The target was a BON domain-containing protein from a Chloroflexota bacterium.

Target sequence: MTMTNETVYVPTDEDILESLHTLVRSHDQVRLSRSYFTYTVVSGVVKLVGNVKTPIVRRAFKDGVLQLAGVSAVDDTELYDDETILWAVGKVLPFGIRARLNHGAVALSGALPAGASAEEIVANVGEIPGVRLVTFN

Starting nanobody, numbered sequentially along the chain: QVQLVESGGGLVQPGGRLRLSCAASGFTFSDGSYQWYRQSPGTERELVAAIYRLGGDTDYGDSVKGRFTISRDNAKTTVYLEMNSLKPEDTATYYCSAFVDGEFYWGRGTQVTVSS

Predicted structure:
Amino acid sequence: MTMTNETVYVPTDEDILESLHTLVRSHDQVRLSRSYFTYTVVSGVVKLVGNVKTPIVRRAFKDGVLQLAGVSAVDDTELYDDETILWAVGKVLPFGIRARLNHGAVALSGALPAGASAEEIVANVGEIPGVRLVTFN
Amino acid sequence: QVQLVESGGGLVQPGGRLRLSCAASGFTFSDGSYQWYRQSPGTERELVAAIYRLGGDTDYGDSVKGRFTISRDNAKTTVYLEMNSLKPEDTATYYCSAFVDGEFYWGRGTQVTVSS
């Protein structure tokens, strides 16, 4: 096998970042969440951090990133979506309290049941991974 | 105006089967994602199953994987929970919920009792 001094084209982390910017710009549903997530690239591994709206968008984002030249892995363990966050909210939300979710911002409303503490509910919801903000009223 | 009404609960022997239904009204059914939760007295509420709005993707709690199936029928505006190989540990009140246009709504629950 003969190798010249020509660089075998292997995308750098900066090349991968440029491809990521293009991917995000070209995917409408991912782009709509752009201000709620970030990404970094280290040695071909892409880390996605933040919030998108749905699990389908989250999977499409991960899958699209995995297809980019030079990407060896995607770490999406800190990428969240509102529907998955909702599952955890449902575990701690007292009956009669409603929740509205938008990119990890959780707005709670409704009448507190007897013996319930608004502060405790807000704290419990605020500890859920992917929740960025909790308000009541 | 949003209503979720569960039915199909009852008493069943271990190893038995039940099908829960959740009739939904007051919103466009196909816009919602749906969940089943359960709770026994003195225990924490747990997620049993979820079905997403798009694609029909599902997810399940670890204790019910392989035994329970969530589904929906858009024409009947109804969510189902098929429960197979029931165990005494499945005894609980089962609640349907919906997530529609960013808002979460509860049903009122139906009792399932698994006893020999």

All structures and binding outcomes here are computational predictions, and none was measured.

The first variant was F99I/E103D/Y105H, all in the binder's CDR3. F99 had rested against target E83, L86 and L101, E103 had formed a salt bridge with target R100, and Y105 had made no steady contact. The modelled interaction got much stronger, and all three substitutions were carried forward. I99 touched only target L86, D103 kept the salt bridge, H105 had no steady partner, and binder S33 gained a hydrogen bond to target E83. The smaller isoleucine may fit better against the target's helix, but no substitution was tested alone.

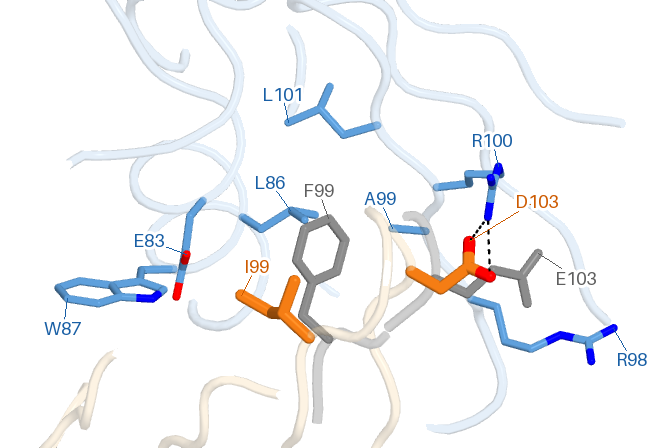
F99I and E103D near target E83, L86 and R100, with old side chains in gray, new ones in orange and target residues in blue. The close-ups each come from a single predicted structure, whose polar contacts are dashed; the text follows the consensus of the predictions, so the two can differ.

Q35Y/D103T changed a CDR1 glutamine lying against target W87 and the aspartate paired with target R100. Predicted binding fell far below that of the best design so far, and the variant was dropped. The binder could not be placed reliably. Losing the negative charge or crowding the tryptophan could each have been responsible.

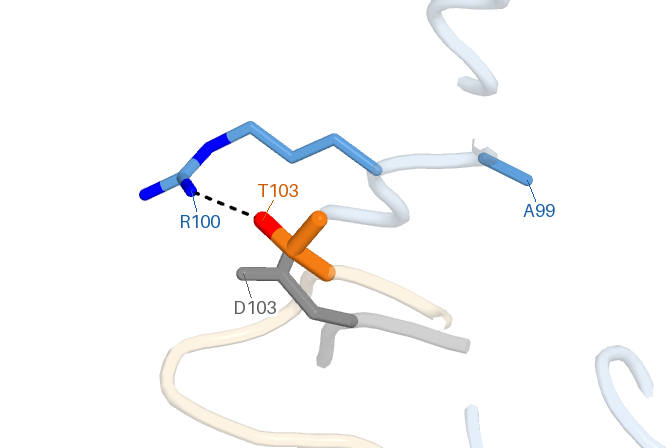
D103T beside target A99 and R100.

In L54A/D57S/F104D, the two CDR2 residues had only grazed target I56 and R59, respectively. F104 in CDR3 had sat against target L86, G90 and L93, with its backbone hydrogen-bonded to that of target A99. This set was predicted to weaken binding greatly and was not kept. No dependable binding mode emerged, plausibly because a carboxylate is costly to bury on a nonpolar patch.

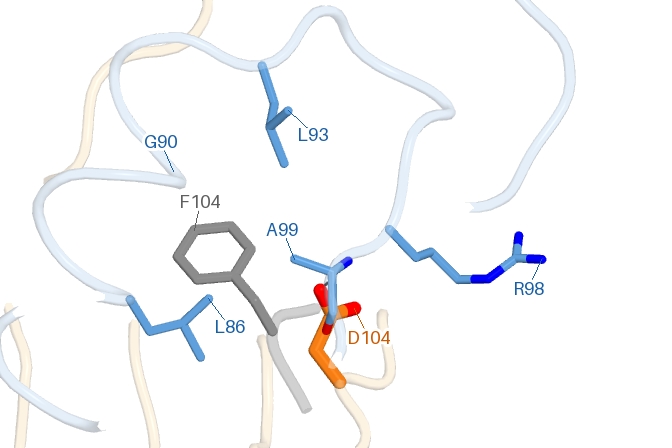
F104D among target L86, G90, L93 and A99.

I99N replaced the isoleucine touching target L86 with a polar residue of similar size. The modelled interaction became much weaker, so I99 stayed. N99 still reached target L86 and added a hydrogen bond to target E83, while binder F104 lost contact with target L93. The new bond apparently did not make up for poorer hydrophobic packing.

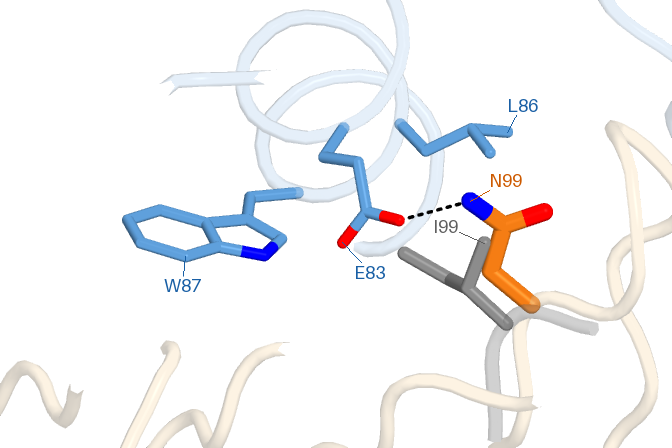
I99N next to target E83, L86 and W87.

D103K/F104D altered both the salt bridge to target R100 and the ring covering target L86, G90 and L93. Expected binding dropped sharply, and neither substitution was retained. The complex was too uncertain to assign contacts, but lysine would probably repel the arginine, and aspartate is a poor substitute for a hydrophobic ring.

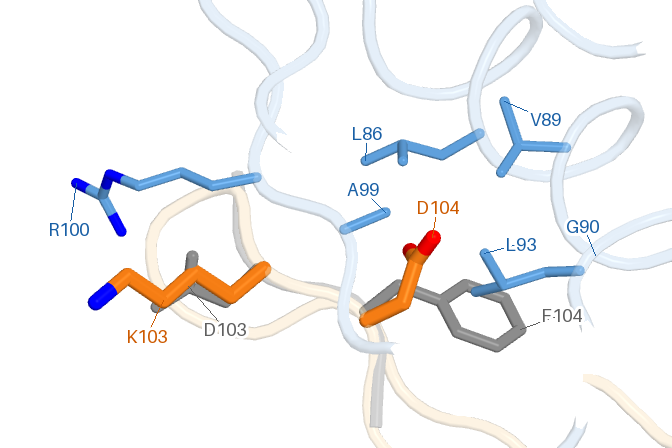
D103K and F104D laid onto the earlier design's pose, near target L86, G90, L93 and R100.

The variant A50I/I99A/G102D changed a CDR2 contact with target W87, the contact with target L86, and a CDR3 glycine whose backbone hydrogen-bonded to that of target L101. It was set aside with a far weaker modelled interaction. Its placement was unresolved. Alanine may have left a gap at position 99, or the new aspartate may have been repelled by target D82 and E83.

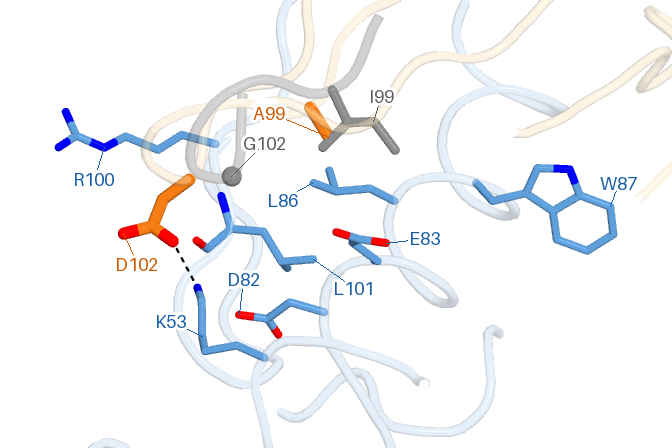
G102D and I99A with target K53, D82, E83, L86 and L101.

F104Q exchanged only the ring lying on target L86, G90 and L93, putting a neutral amide there. This was predicted to weaken binding severely, and F104 remained. No reliable complex was found, suggesting that the interface depended on this nonpolar contact and could be disrupted without adding a charge.

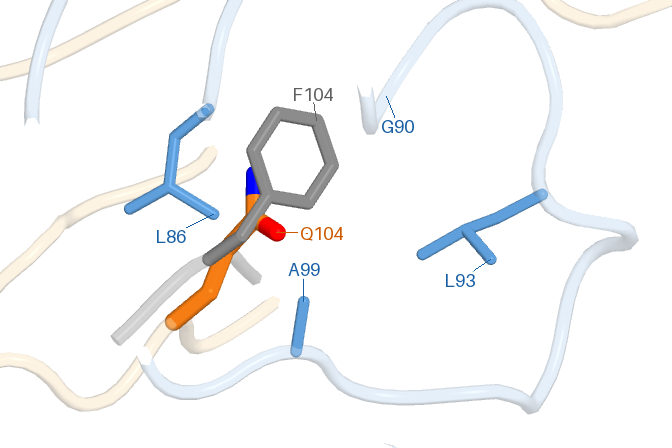
F104Q facing target L86, G90, L93 and A99.

With I99M, the branched side chain against target L86 became longer and more flexible. Computed binding was much weaker than for the best design so far, which kept its isoleucine. The new contacts could not be established. Since methionine is also nonpolar, shape probably mattered here as well as hydrophobicity.

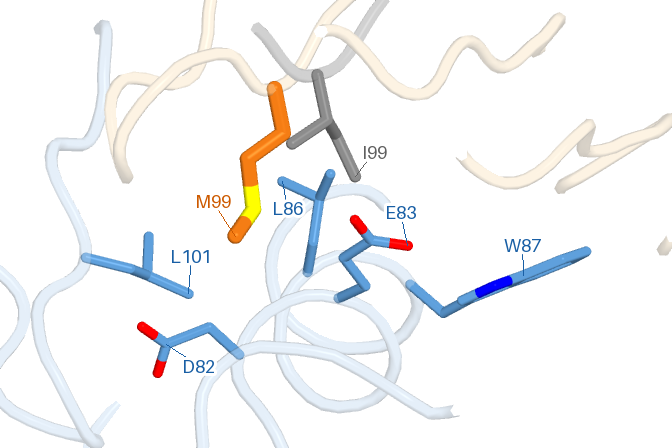
I99M near target E83, L86, W87 and L101.

Q35V/I99R/G102Y replaced residues that had met target W87, L86 and the L101 backbone, respectively. The modelled interaction weakened greatly, and the set was discarded. There was no trustworthy structure to separate the effects, although a long, charged arginine seemed a likely liability where asparagine and methionine had already fared poorly.

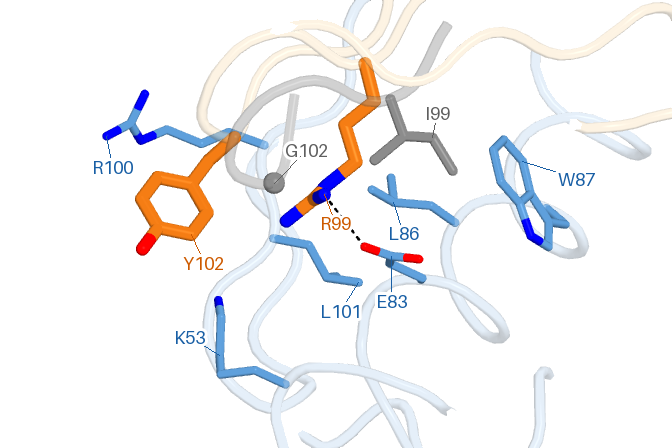
G102Y and I99R around target K53, E83, L86 and L101.

L54A/I99F shortened a leucine that brushed target I56 and restored the original phenylalanine in place of the isoleucine against target L86. The pair was rejected after a large loss of predicted binding. Its binding geometry was uncertain. The result fitted a preference for isoleucine at position 99, though L54A may have contributed.

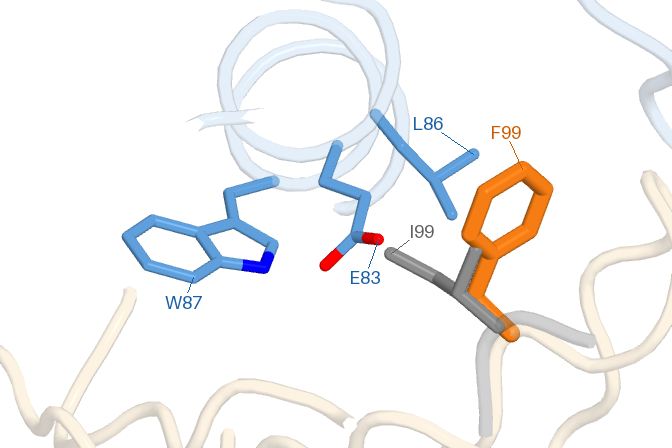
I99F beside target E83, L86 and W87.

F104W enlarged the aromatic group resting on target L86, G90 and L93. The modelled interaction got much weaker, so phenylalanine was retained. The binder had no well-defined position on the target. Aromatic character alone seemed insufficient, perhaps because the indole was too large for the space over target G90.

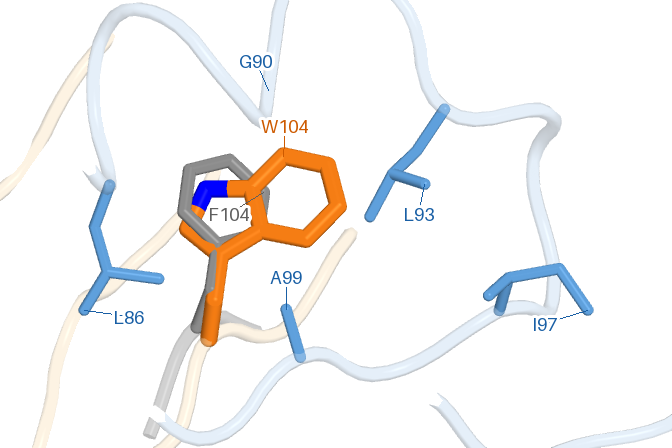
F104W with target L86, G90, L93, I97 and A99.

Y52W/D103P/F104L changed a CDR2 tyrosine touching target P55, the partner of target R100, and the ring on the patch around target G90. Together these were predicted to weaken binding by a wide margin, and none was kept. Contacts could not be read with confidence. Proline removed a charge and may have distorted the neighboring backbone pairing, while leucine may have covered the patch less well.

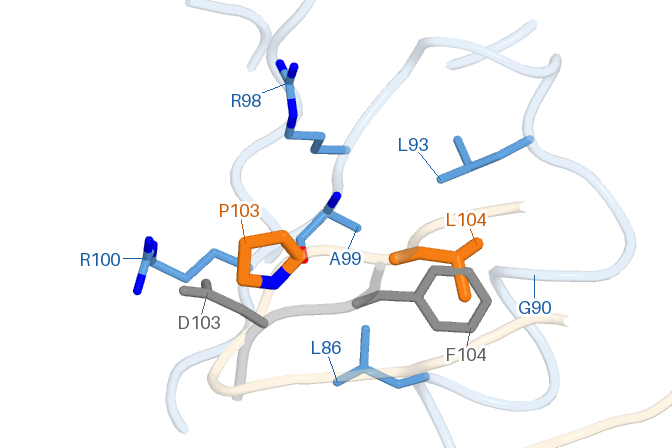
F104L and D103P near target L86, G90, L93 and R100.

In Y52H/D57S/F104K, the outgoing residues had touched target P55, target R59 (faintly) and the target's L86, G90 and L93 patch. Predicted binding was far weaker, leaving the best design so far unchanged. No convincing arrangement was obtained. A charged lysine on the nonpolar patch was a plausible cause, though it was not isolated.

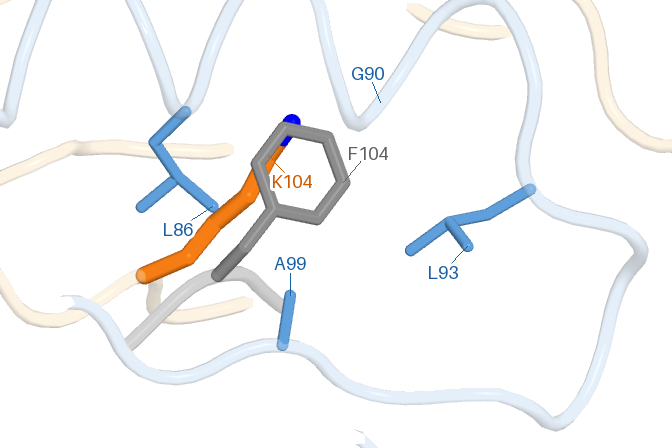
F104K among target L86, G90, L93 and A99.

S33R/D103F/F104I replaced the CDR1 serine hydrogen-bonded to target E83, the aspartate paired with target R100, and the ring over target G90. The variant had a much weaker modelled interaction and went no further. Its orientation was unclear, and the loss could have come from disturbing either polar contact or from exchanging a flat ring for a branched chain.

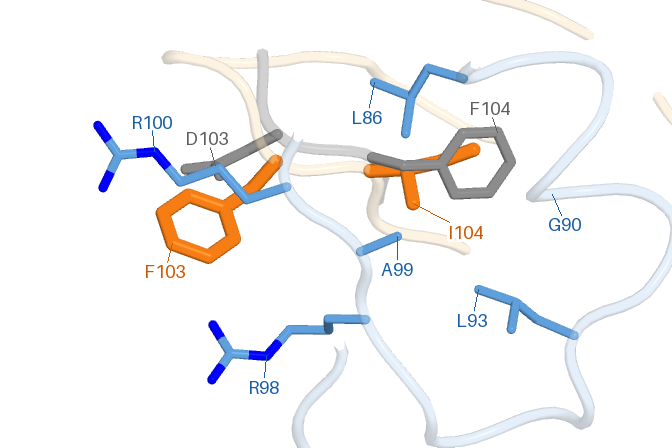
F104I and D103F alongside target L86, G90, L93 and R100.

D57S/I99F/D103K altered a marginal contact with target R59, the packing against target L86 and the salt bridge to target R100. Binding was expected to weaken substantially, so the set was not adopted. No reliable contacts were available. Both I99F and D103K had appeared in earlier unfavorable variants, consistent with excess bulk at one site and charge repulsion at the other.

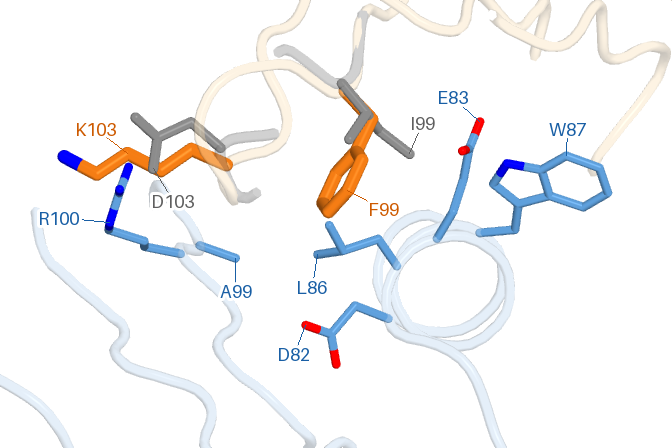
I99F and D103K laid onto the earlier design's pose, near target E83, L86, W87 and R100.

G102F added a ring to the CDR3 glycine that had met target L101 through a backbone hydrogen bond. The modelled interaction got stronger, and this became the best design so far. F102 preserved that bond and lay against target K53, T54, D82 and E83, probably helping by covering unused surface. This also suggested that bulk at position 102 was not what had hurt the variant containing G102Y.

Elsewhere, binder Q39 and I99 gained contacts with target F95 and W87, respectively, and binder R53 formed a salt bridge with target E83. Binder S33, Y37 and Y52 lost their respective contacts with target E83, K91 and P55.

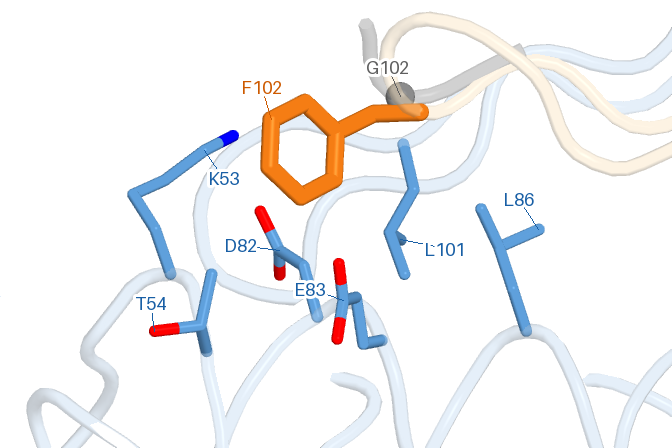
G102F with target K53, T54, D82, E83 and L101.

A50P/D57S changed two CDR2 residues, of which A50 had touched target W87 and D57 by then had no steady partner. The pair was predicted to strengthen binding and was carried forward. P50 still met target W87, and S57 made no lasting contact. Binder S33 and Y37 regained their contacts with target E83 and K91, while those just gained by binder Q39, R53 and I99 disappeared. These shifts did not clearly explain the improvement, and neither substitution could be credited alone.

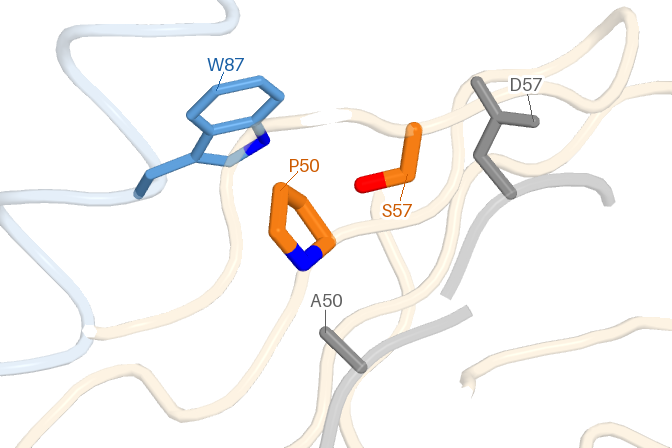
A50P and D57S, shown with target W87.

The best design overall was A50P/D57S/F99I/G102F/E103D/Y105H, with a confidently modelled interface and much stronger predicted binding than the starting nanobody.

Final sequence: QVQLVESGGGLVQPGGRLRLSCAASGFTFSDGSYQWYRQSPGTERELVAPIYRLGGSTDYGDSVKGRFTISRDNAKTTVYLEMNSLKPEDTATYYCSAIVDFDFHWGRGTQVTVSS

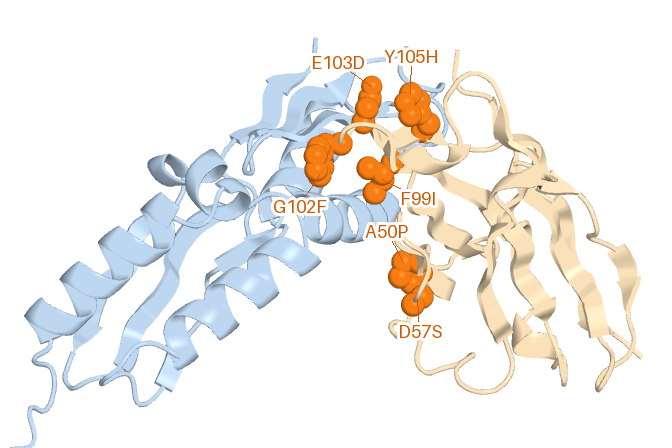
The whole final complex, with the target in pale blue, the binder in pale orange and side chains that differ from the start as orange spheres.

Against this target, the predictions favored a CDR3 that paired its backbone with target L101 and A99 through binder positions 102 and 104. The preferred side chains were a compact, branched isoleucine at 99 against target L86, a phenylalanine at 102 reaching target K53, T54 and D82, and a phenylalanine at 104 on target L86, G90 and L93. An acidic residue at 103 suited target R98 and R100, although that position was never changed alone.

Around this core, binder Q35, Y37, L47 and P50 gathered at target W87, while binder S33 and Y52 met target E83. The binder's framework also offered hydrogen bonds to the target backbone from Y37, R45 and W106, and aromatic contacts with target F95 from Y95 and W106.

The predictions argued most directly against a polar or longer side chain at binder position 99, and against an amide or a larger ring at 104. Every variant that replaced F104 or removed the negative charge at 103 had much weaker predicted binding, though most of those carried other substitutions too.